The target, a DinB family protein from Chitinophaga: MSISAAIPPNCIIVHNAKQGIMSTQTENIAIAQTKQIISQLLTTWNTNTNRVTAFFNKYEDDFYLQEVAPGRSRAIYLLGHLVASNDGLLSLFGISEKLYPQLEELFLTNPDKAFNEYPSPAELREYWKKVSSTLADHFSKMEPSDWLSRHTKVSEEDFAKEPHRNKLNVLVSRAGHISYHMGQLVFLEKKEPAF

The starting design, a minibinder of 84 residues: GKYSDADVNAVLEEVAKYMGSKVTEEFLEQLRELLRQYFKAYEEGDRERMRKVPKKIYRLVEKFTDFPAMLFDVIWENIQQVLQ

This is the structural model for those sequences.
Amino acid sequence: MSISAAIPPNCIIVHNAKQGIMSTQTENIAIAQTKQIISQLLTTWNTNTNRVTAFFNKYEDDFYLQEVAPGRSRAIYLLGHLVASNDGLLSLFGISEKLYPQLEELFLTNPDKAFNEYPSPAELREYWKKVSSTLADHFSKMEPSDWLSRHTKVSEEDFAKEPHRNKLNVLVSRAGHISYHMGQLVFLEKKEPAF
Amino acid sequence: GKYSDADVNAVLEEVAKYMGSKVTEEFLEQLRELLRQYFKAYEEGDRERMRKVPKKIYRLVEKFTDFPAMLFDVIWENIQQVLQ
């Protein structure tokens, strides 16, 4: 008892430990809040991608050859466009090179009907499935700090000036992109006559 | 020809409205030149240029946004309005 009276070890330890504990608690709360926000955004992403998957599996192949409105893109073009756009996320997230770089000319850098030949609906379904599963697997392994890190097309120097150019921002914008084109696609869905 | 600088400017105005404060004069001037090239190719039925110019537009868009597919969609939709 009297040995510890000179300088109570718990006084020094309590001071340093209290500051360390408070700093660690604040960081843990911020990480948990960031993780919850990310989880909610991933739910939106998964809902949107699942809706595309359901739409692309619902009808016979010839259905997707229709224009979504007179003079506008065909459903198959918009679906291929979503495949090609999401394939680009493999690069932006640092997962891999694009799996299907041949889709870029057909579905990203040219409008519908610029070419005579396009992949079949069956081929594009397989591409969509592969791209979607590859992204989902990678996203499930990402930590909150990974989501807040820069994407691969922005340098560290530019990211310091433009910190919004992170992987989470990419996820949000591309979830919106999927929903945008799904809004166009659903107008093709057949209604039963009201006789 | 059938298409004029007024048609090019109509596309540029709608694209600028979409981009808002992010638009720059540098981007619009480069897009203007590519739009002129595209309308000329369309009028002449030059299918090779009708494929190459959109690719140049996409490459330009990539320099100014992290989401080129959506900005390209906006540009293309406005080109189609002129062509109709």
């Amino acid at each position: 008892m009297s040995i510890s009276a000179a300088i109570p070890p718990n006084c020094i330890i309590v001071h340093n430990a209290k500051q360390g504990i408070m700093s660690t608690q604040t960081e843990n709360i911020a990480i948990a809040q960031t993780k919850q926000i990310i989880s909610q955004l991933l739910t939106t992403w998964n809902t949107n991608t699942n809706r595309v998957t359901a739409f692309f599996n619902k009808y016979e192949d010839d259905f997707y050859l229709q224009e979504v409105a007179p003079g506008r893109s065909r459903a198959i073009y918009l679906l291929g466009h979503l495949v090609a756009s999401n394939d680009g996320l493999l690069s932006l997230f640092g997962i891999s090179e694009k799996l299907y770089p041949q889709l870029e000319e057909l579905f990203l850098t040219n409008p519908d009907k610029a070419f005579n030949e396009y992949p079949s609906p069956a081929e594009l379904r397989e591409y969509w499935k592969k791209v979607s599963s590859t992204l989902a697997d990678h996203f499930s392994k990402m930590e909150p700090s990974d989501w807040l890190s820069r994407h691969t097309k922005v340098s560290e120097e530019d990211f310091a000036k433009e910190p919004h150019r992170n992987k989470l921002n990419v996820l949000v914008s591309r979830a919106g992109h999927i929903s945008y084109h799904m809004g166009q696609l659903v107008f093709l869905e057949k209604k039963e006559p009201a006789f | 020809g059938k298409y004029s600088d007024a048609d090019v400017n109509a596309v540029l105005e709608e694209v600028a409205k979409y981009m808002g404060s992010k638009v720059t004069e540098e981007f619009l001037e480069q897009l203007r030149e590519l739009l002129r090239q595209y309308f000329k190719a369309y009028e002449e039925g030059d299918r090779e240029r009708m494929r190459k110019v959109p690719k140049k537009i996409y490459r330009l868009v990539e320099k100014f946004t992290d989401f080129p597919a959506m900005l390209f969609d906006v540009i293309w939709e406005n080109i189609q309005q002129v062509l109709q």

The site combines helices and loops of the target. The binder's third helix lies along the target stretch from Glu104 to Phe115. The loop that follows meets target His151, Arg165, Ser173, Arg174 and His177, and the fourth helix reaches target His81, Pro111, Tyr180 and His181. Every structure here is computed, and every statement about binding is inferred from those models, with nothing measured. Each candidate is made from the running best, initially the starting design, and compared with it.

The first candidate has proline in place of binder Arg51 and glutamate in place of Asp66. Arg51 hydrogen-bonds to the backbone of target Ala114 and rests on Phe115, while Asp66 forms a salt bridge with target Arg165 and hydrogen bonds with His151 and Arg174. The candidate is predicted to bind far more weakly. No reliable pose emerges, so the cause is uncertain: proline may disturb the helix, glutamate may be too long for its niche, or both.

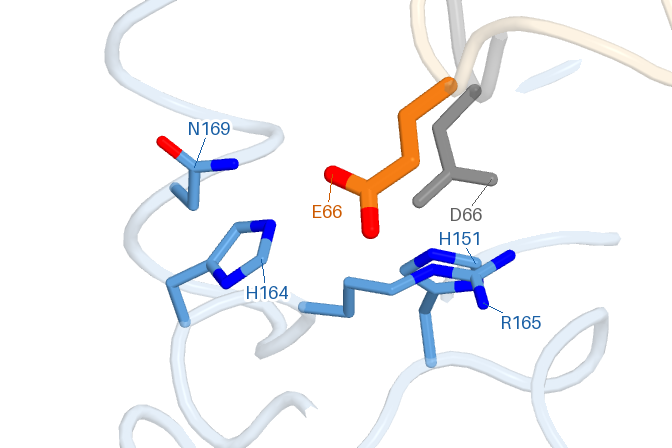
Glutamate in place of Asp66, laid onto the earlier pose near target His151, His164, Arg165 and Asn169, with the old side chain gray, the new one orange and target residues blue. Each close-up shows one of several predicted models, with close polar atoms joined by dashes; the discussion ignores those that don't recur across predictions.

Asparagine in place of binder Met70 changes a fourth-helix residue that lies against target Tyr180. Predicted binding is weaker. Asn70 hydrogen-bonds to target Ser173 and touches His177, but polar contact here seems a poor exchange for methionine's nonpolar fit against the aromatic ring.

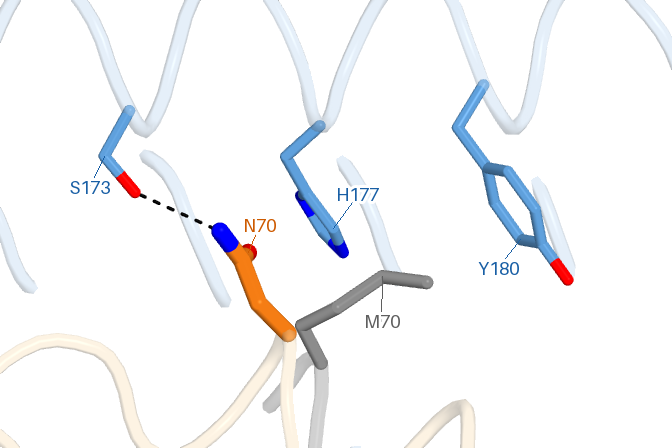
Asparagine in place of Met70, with target Ser173, His177 and Tyr180.

The next candidate carries arginine in place of binder Tyr58, which covers target Leu108 and Thr109, and glycine in place of Arg59, which pairs with target Glu104. It is predicted to bind much more weakly. The binder adopts a different pose, with Arg58 near the likewise positive target Arg174 and Gly59 making no lasting contact. Repulsion, lost packing and the missing salt bridge could all contribute.

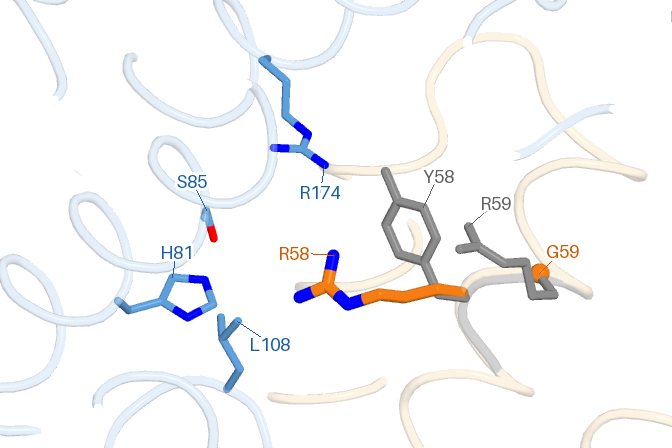
Arginine and glycine in place of Tyr58 and Arg59, with the old binder laid onto the new pose near target His81, Ser85, Leu108 and Arg174.

Glutamate in place of binder Lys55 reverses the charge of a residue that touches target Thr109 and shares a backbone hydrogen bond with it. This candidate is expected to bind more weakly. Both contacts survive, but binder Arg51 loses its bond to target Ala114, so the cost may be indirect.

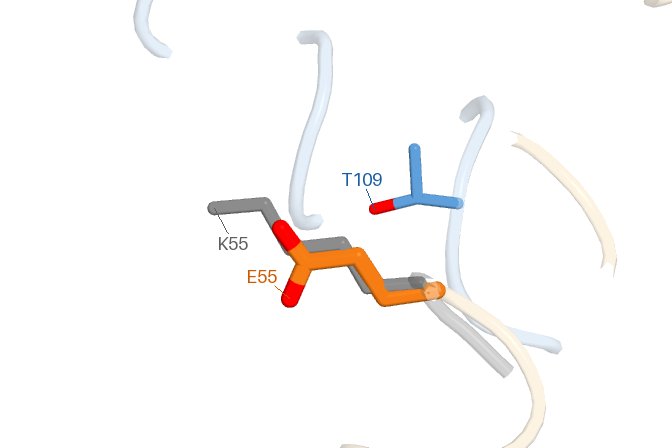
Glutamate in place of Lys55, beside target Thr109.

In the binder's loop, methionine in place of Phe67 removes a ring that sits against target Ser173, Arg174 and His177. Modelled binding is far weaker. Met67 only grazes Arg174, and the backbone of binder Asp66 loses its hydrogen bond to that arginine. In this design, the ring may help to seat the loop.

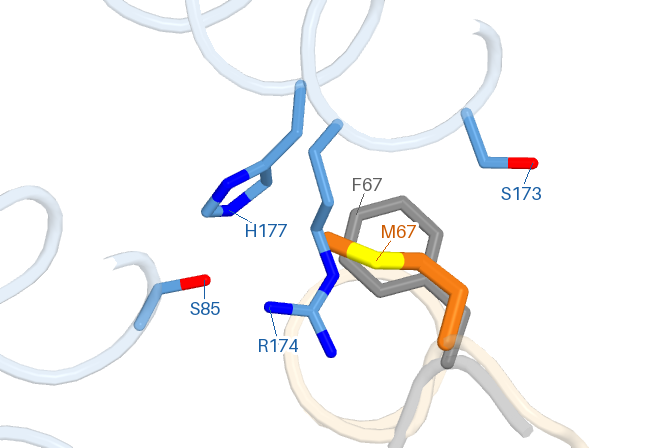
Methionine in place of Phe67, with target Ser85, Ser173, Arg174 and His177.

Glutamine in place of binder Pro54 alters a third-helix position that just brushes target Thr109 and Asn110. The candidate is predicted to bind more weakly. Gln54 reaches target Pro111, while the backbone bond between binder Lys55 and target Thr109 disappears. The longer side chain may hold the two backbones apart.

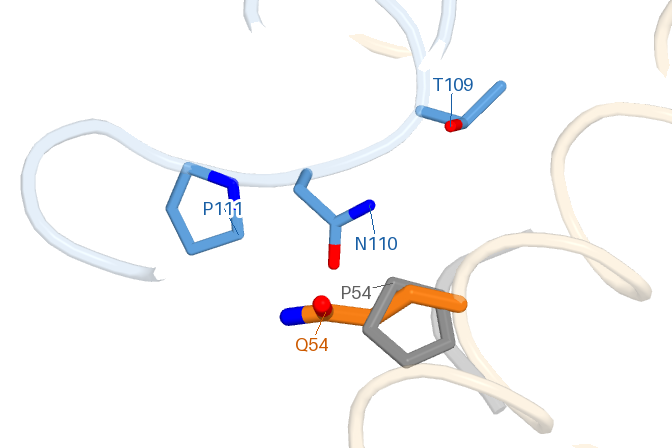
Glutamine in place of Pro54, with target Thr109, Asn110 and Pro111.

Histidine in place of binder Arg59 comes with glutamate in place of Asp66, changing the salt-bridge partners of target Glu104 and Arg165, respectively. Predicted binding weakens greatly. The pose shifts, His59 finds no stable partner, and Glu66 lies against target His164 without the aspartate's polar bonds. Both bridges may depend on side-chain length as well as charge, though the mutations cannot be judged separately.

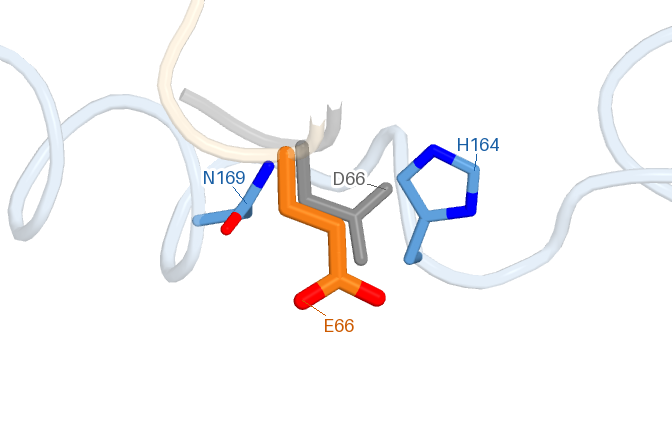
Glutamate in place of Asp66, with the old binder laid onto the new pose near target His164 and Asn169.

Another candidate has asparagine in place of binder Tyr58, the ring on target Leu108 and Thr109, and aspartate in place of Gln81, which has no persistent contact. It is predicted to bind more weakly. Asp81 gains a salt bridge to target Arg72, but Asn58 keeps only Thr109, and binder Lys55 and Arg59 lose their partners. Loosening along the third helix plausibly outweighs the new bridge.

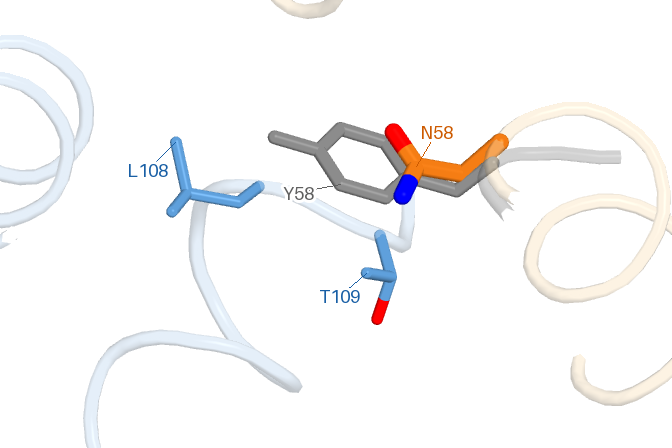
Asparagine in place of Tyr58, with target Leu108 and Thr109.

Isoleucine in place of binder Val11 and lysine in place of Glu48 change residues that do not steadily engage the target. Predicted binding is essentially unchanged. The new side chains also stay clear of the target, which probably explains the indifference, and neither is kept.

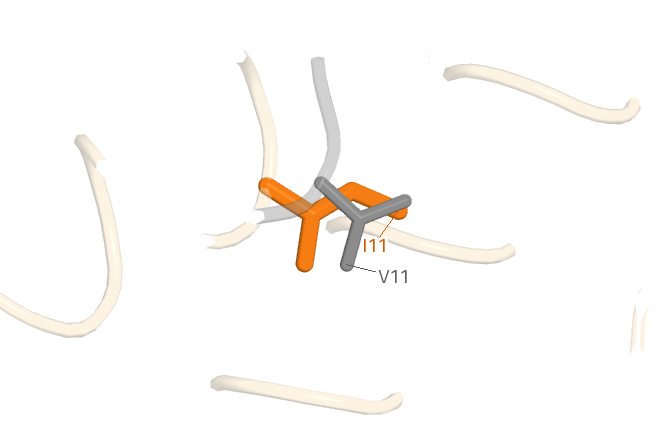
Isoleucine in place of Val11, with no target residue near enough to draw.

Tryptophan in place of binder Phe67 enlarges the ring that meets target Ser173, Arg174 and His177. The result is predicted to bind far more weakly. Trp67 hydrogen-bonds to the backbone of Ser173 and lies against that residue and target Gly176. The bulkier ring apparently cannot take up the phenylalanine's position.

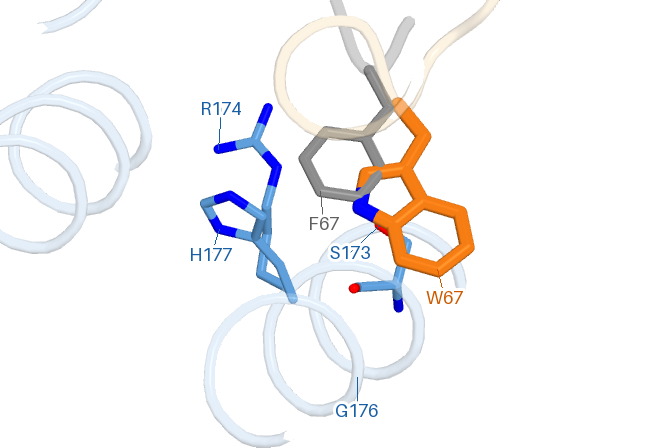
Tryptophan in place of Phe67, with target Ser173, Arg174, Gly176 and His177.

Serine in place of binder Pro54 returns to the light contact with target Thr109 and Asn110. This candidate is predicted to bind more tightly and becomes the running best. Ser54 hydrogen-bonds to the Thr109 backbone and nestles against Asn110. Binder Arg47 now bonds to target Asn116 and the backbones of Lys113 and Ala114, although the binder's loop loses contacts with target Arg174 and His177. Given the result with glutamine, a polar side chain probably needs to be small here.

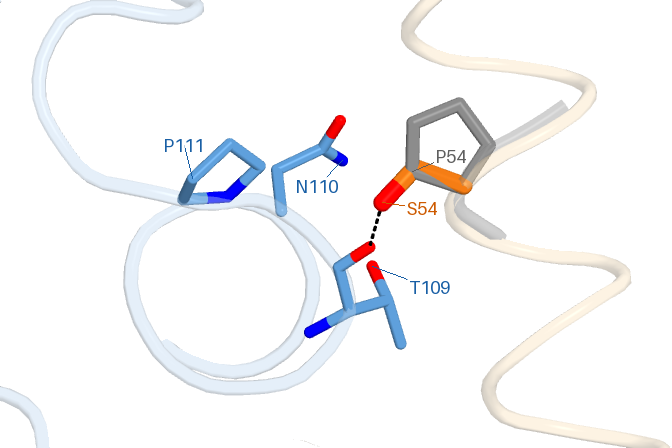
Serine in place of Pro54, with target Thr109, Asn110 and Pro111.

With Ser54 carried forward, glycine in place of binder Arg51 removes a side chain that spans target Asn110, Ala114 and Phe115 and bonds to the Ala114 backbone. Much weaker binding is predicted. Gly51 scarcely reaches Asn110, and binder Arg47 loses target Asn116. The long arginine likely anchors this target loop, and glycine may also loosen the helix.

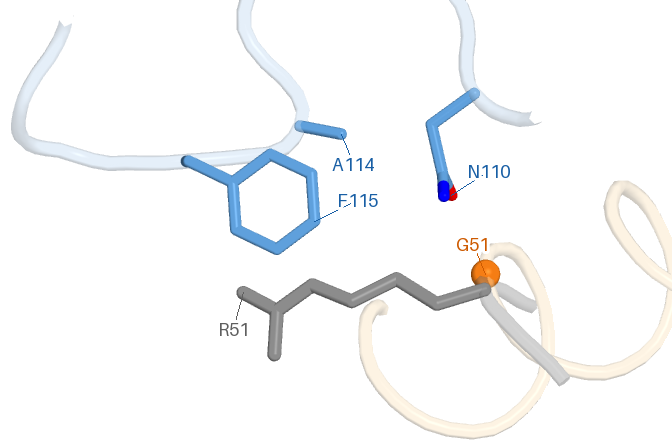
Glycine in place of Arg51, with target Asn110, Ala114 and Phe115.

Alanine in place of binder Arg47 shortens the residue that hydrogen-bonds to target Lys113, Ala114 and Asn116. The candidate is predicted to bind about as tightly as the running best, which keeps its arginine. Ala47 makes no lasting contact, so those bonds seem to add little, perhaps because water satisfies the same groups equally well.

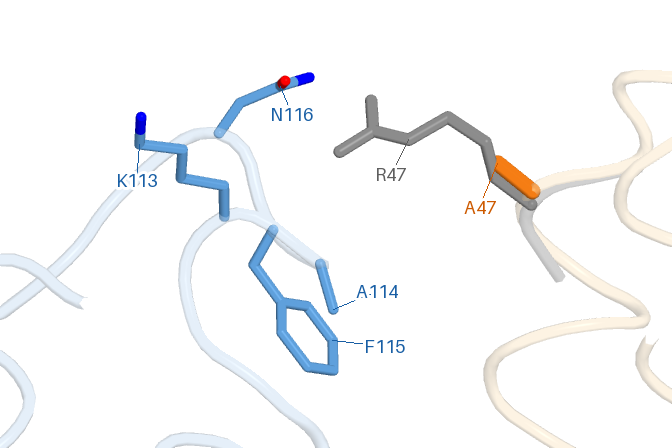
Alanine in place of Arg47, with target Lys113, Ala114, Phe115 and Asn116.

Phenylalanine in place of binder Trp76 changes the ring resting on target Pro111. Predicted binding is tighter, and the mutation joins the running best. Phe76 keeps the proline contact, while the binder's loop recovers its contacts with target Arg174 and His177 and binder Met70 leaves that histidine. The smaller ring may let the binder settle more evenly across the site.

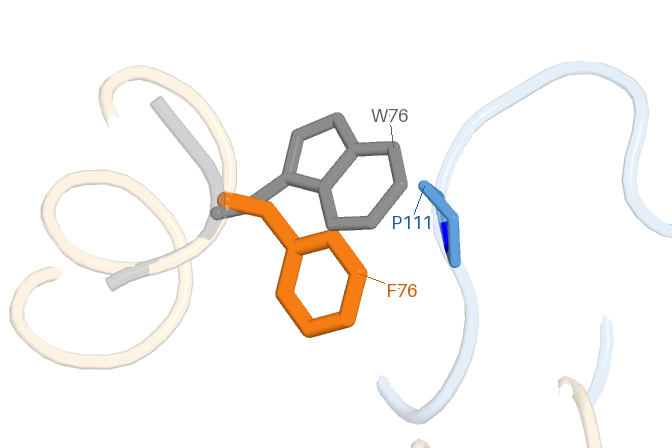
Phenylalanine in place of Trp76, beside target Pro111.

Alanine in place of binder Val61, which has no regular target partner, accompanies glutamate in place of Gln81, which now grazes target Arg72. The candidate is predicted to bind more tightly, and both mutations are carried forward. Glu81 forms a salt bridge with Arg72, binder Gln84 bonds to the backbone of target Pro70, and binder Met70 returns to target His177, though binder Ser54 loses its hydrogen bond. The charge pair is a plausible cause, but its effect cannot be separated from that of Ala61.

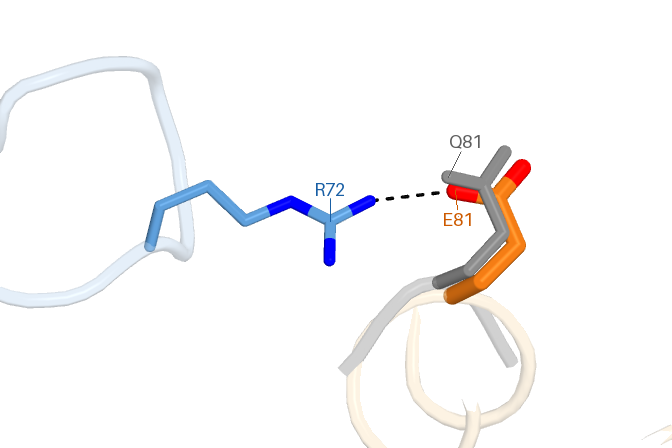
Glutamate in place of Gln81, beside target Arg72.

Next come isoleucine in place of binder Glu62, which skims target Lys153, and asparagine in place of Phe67, which lies on target Ser173, Arg174 and His177. Modelled binding stays about level, and neither mutation is kept. Ile62 has no consistent contact, while Asn67 hydrogen-bonds to Ser173 and Arg174, possibly offsetting the loss of the ring.

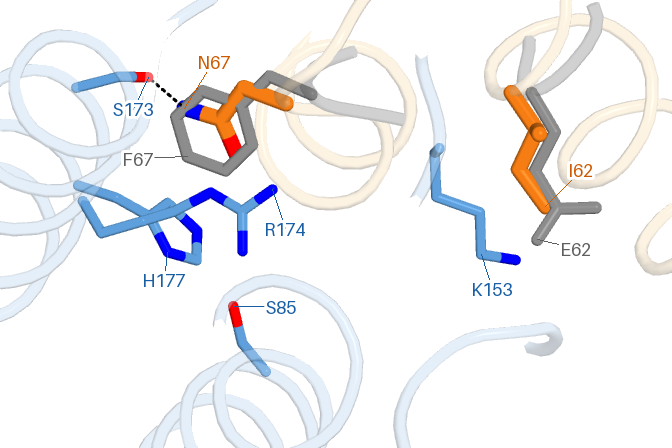
Asparagine in place of Phe67 and isoleucine in place of Glu62, with target Ser85, Lys153, Ser173, Arg174 and His177.

Glycine in place of binder Phe67 strips the side chain from that same patch, alongside methionine in place of Gln80, which leans on target Arg72. Again the prediction shows little change, and the running best stands. Gly67 hardly touches target Arg174, Met80 keeps the Arg72 contact, and binder Ser54 regains its bond to target Thr109. The ring may matter less in this background, or Met80 may compensate; the contacts do not settle it.

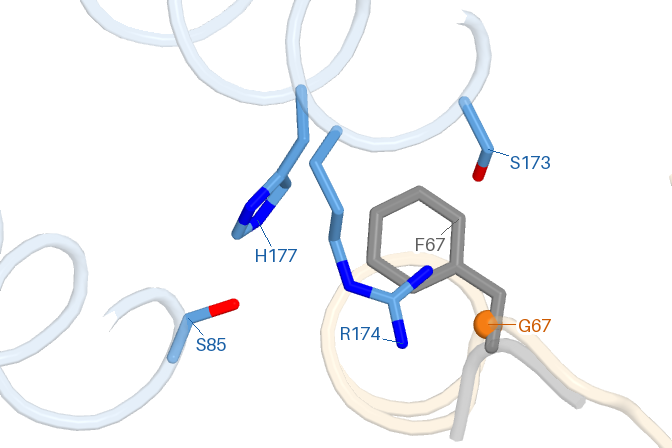
Glycine in place of Phe67, with target Ser85, Ser173, Arg174 and His177.

Glutamate in place of binder Asn9, which lies outside the interface, is paired with asparagine in place of Phe67, the ring on target Ser173, Arg174 and His177. This candidate is predicted to bind about as tightly and is not adopted. Glu9 stays out of contact, and Asn67 again bonds to Ser173 and Arg174. This supports the idea that the interface now depends less on the ring, although asparagine is untested in the starting design.

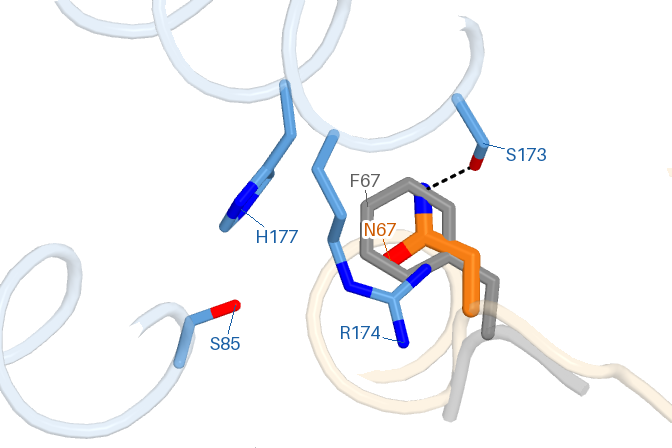
Asparagine in place of Phe67, with target Ser85, Ser173, Arg174 and His177.

The best design overall carries Ser54, Ala61, Phe76 and Glu81, and is predicted to bind far more tightly than the start, with a confidently modelled interface.

Its sequence: GKYSDADVNAVLEEVAKYMGSKVTEEFLEQLRELLRQYFKAYEEGDRERMRKVSKKIYRLAEKFTDFPAMLFDVIFENIQEVLQ

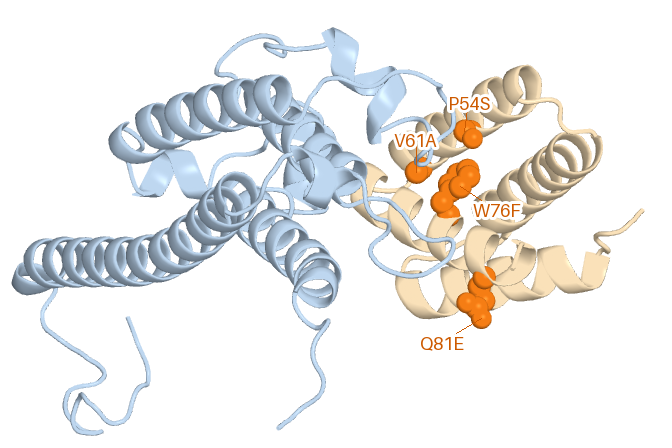
The whole final complex, with the target pale blue, the binder pale orange and the side chains that differ from the start as orange spheres.

Against this target, the predictions favor a binder whose third helix follows the stretch from Glu104 to Phe115 closely. That means a long arginine at binder position 51, a small serine at 54, lysine over glutamate at 55, an aromatic tyrosine at 58 and an arginine at 59 to meet target Glu104. In the binder's loop they favor aspartate at 66, facing target His151 and Arg165. Phenylalanine at 67 is preferred to methionine or tryptophan, although later candidates with asparagine or glycine hold level. On the fourth helix they favor nonpolar methionine at 70, phenylalanine at 76 against target Pro111 and, together with alanine at 61, glutamate at 81 opposite target Arg72. Binder Asp73 and Glu77 add hydrogen bonds to the target's histidines and to its Tyr180 and Gln184, respectively, but their importance is untested.

Binder positions 9, 11, 47, 48 and 62 appear tolerant of the mutations tried. The predictions disfavor removing Arg51, putting a long glutamine at 54, reversing the charge at 55 or placing asparagine at 70, as well as every tested combination that gives up Tyr58, Arg59 or Asp66.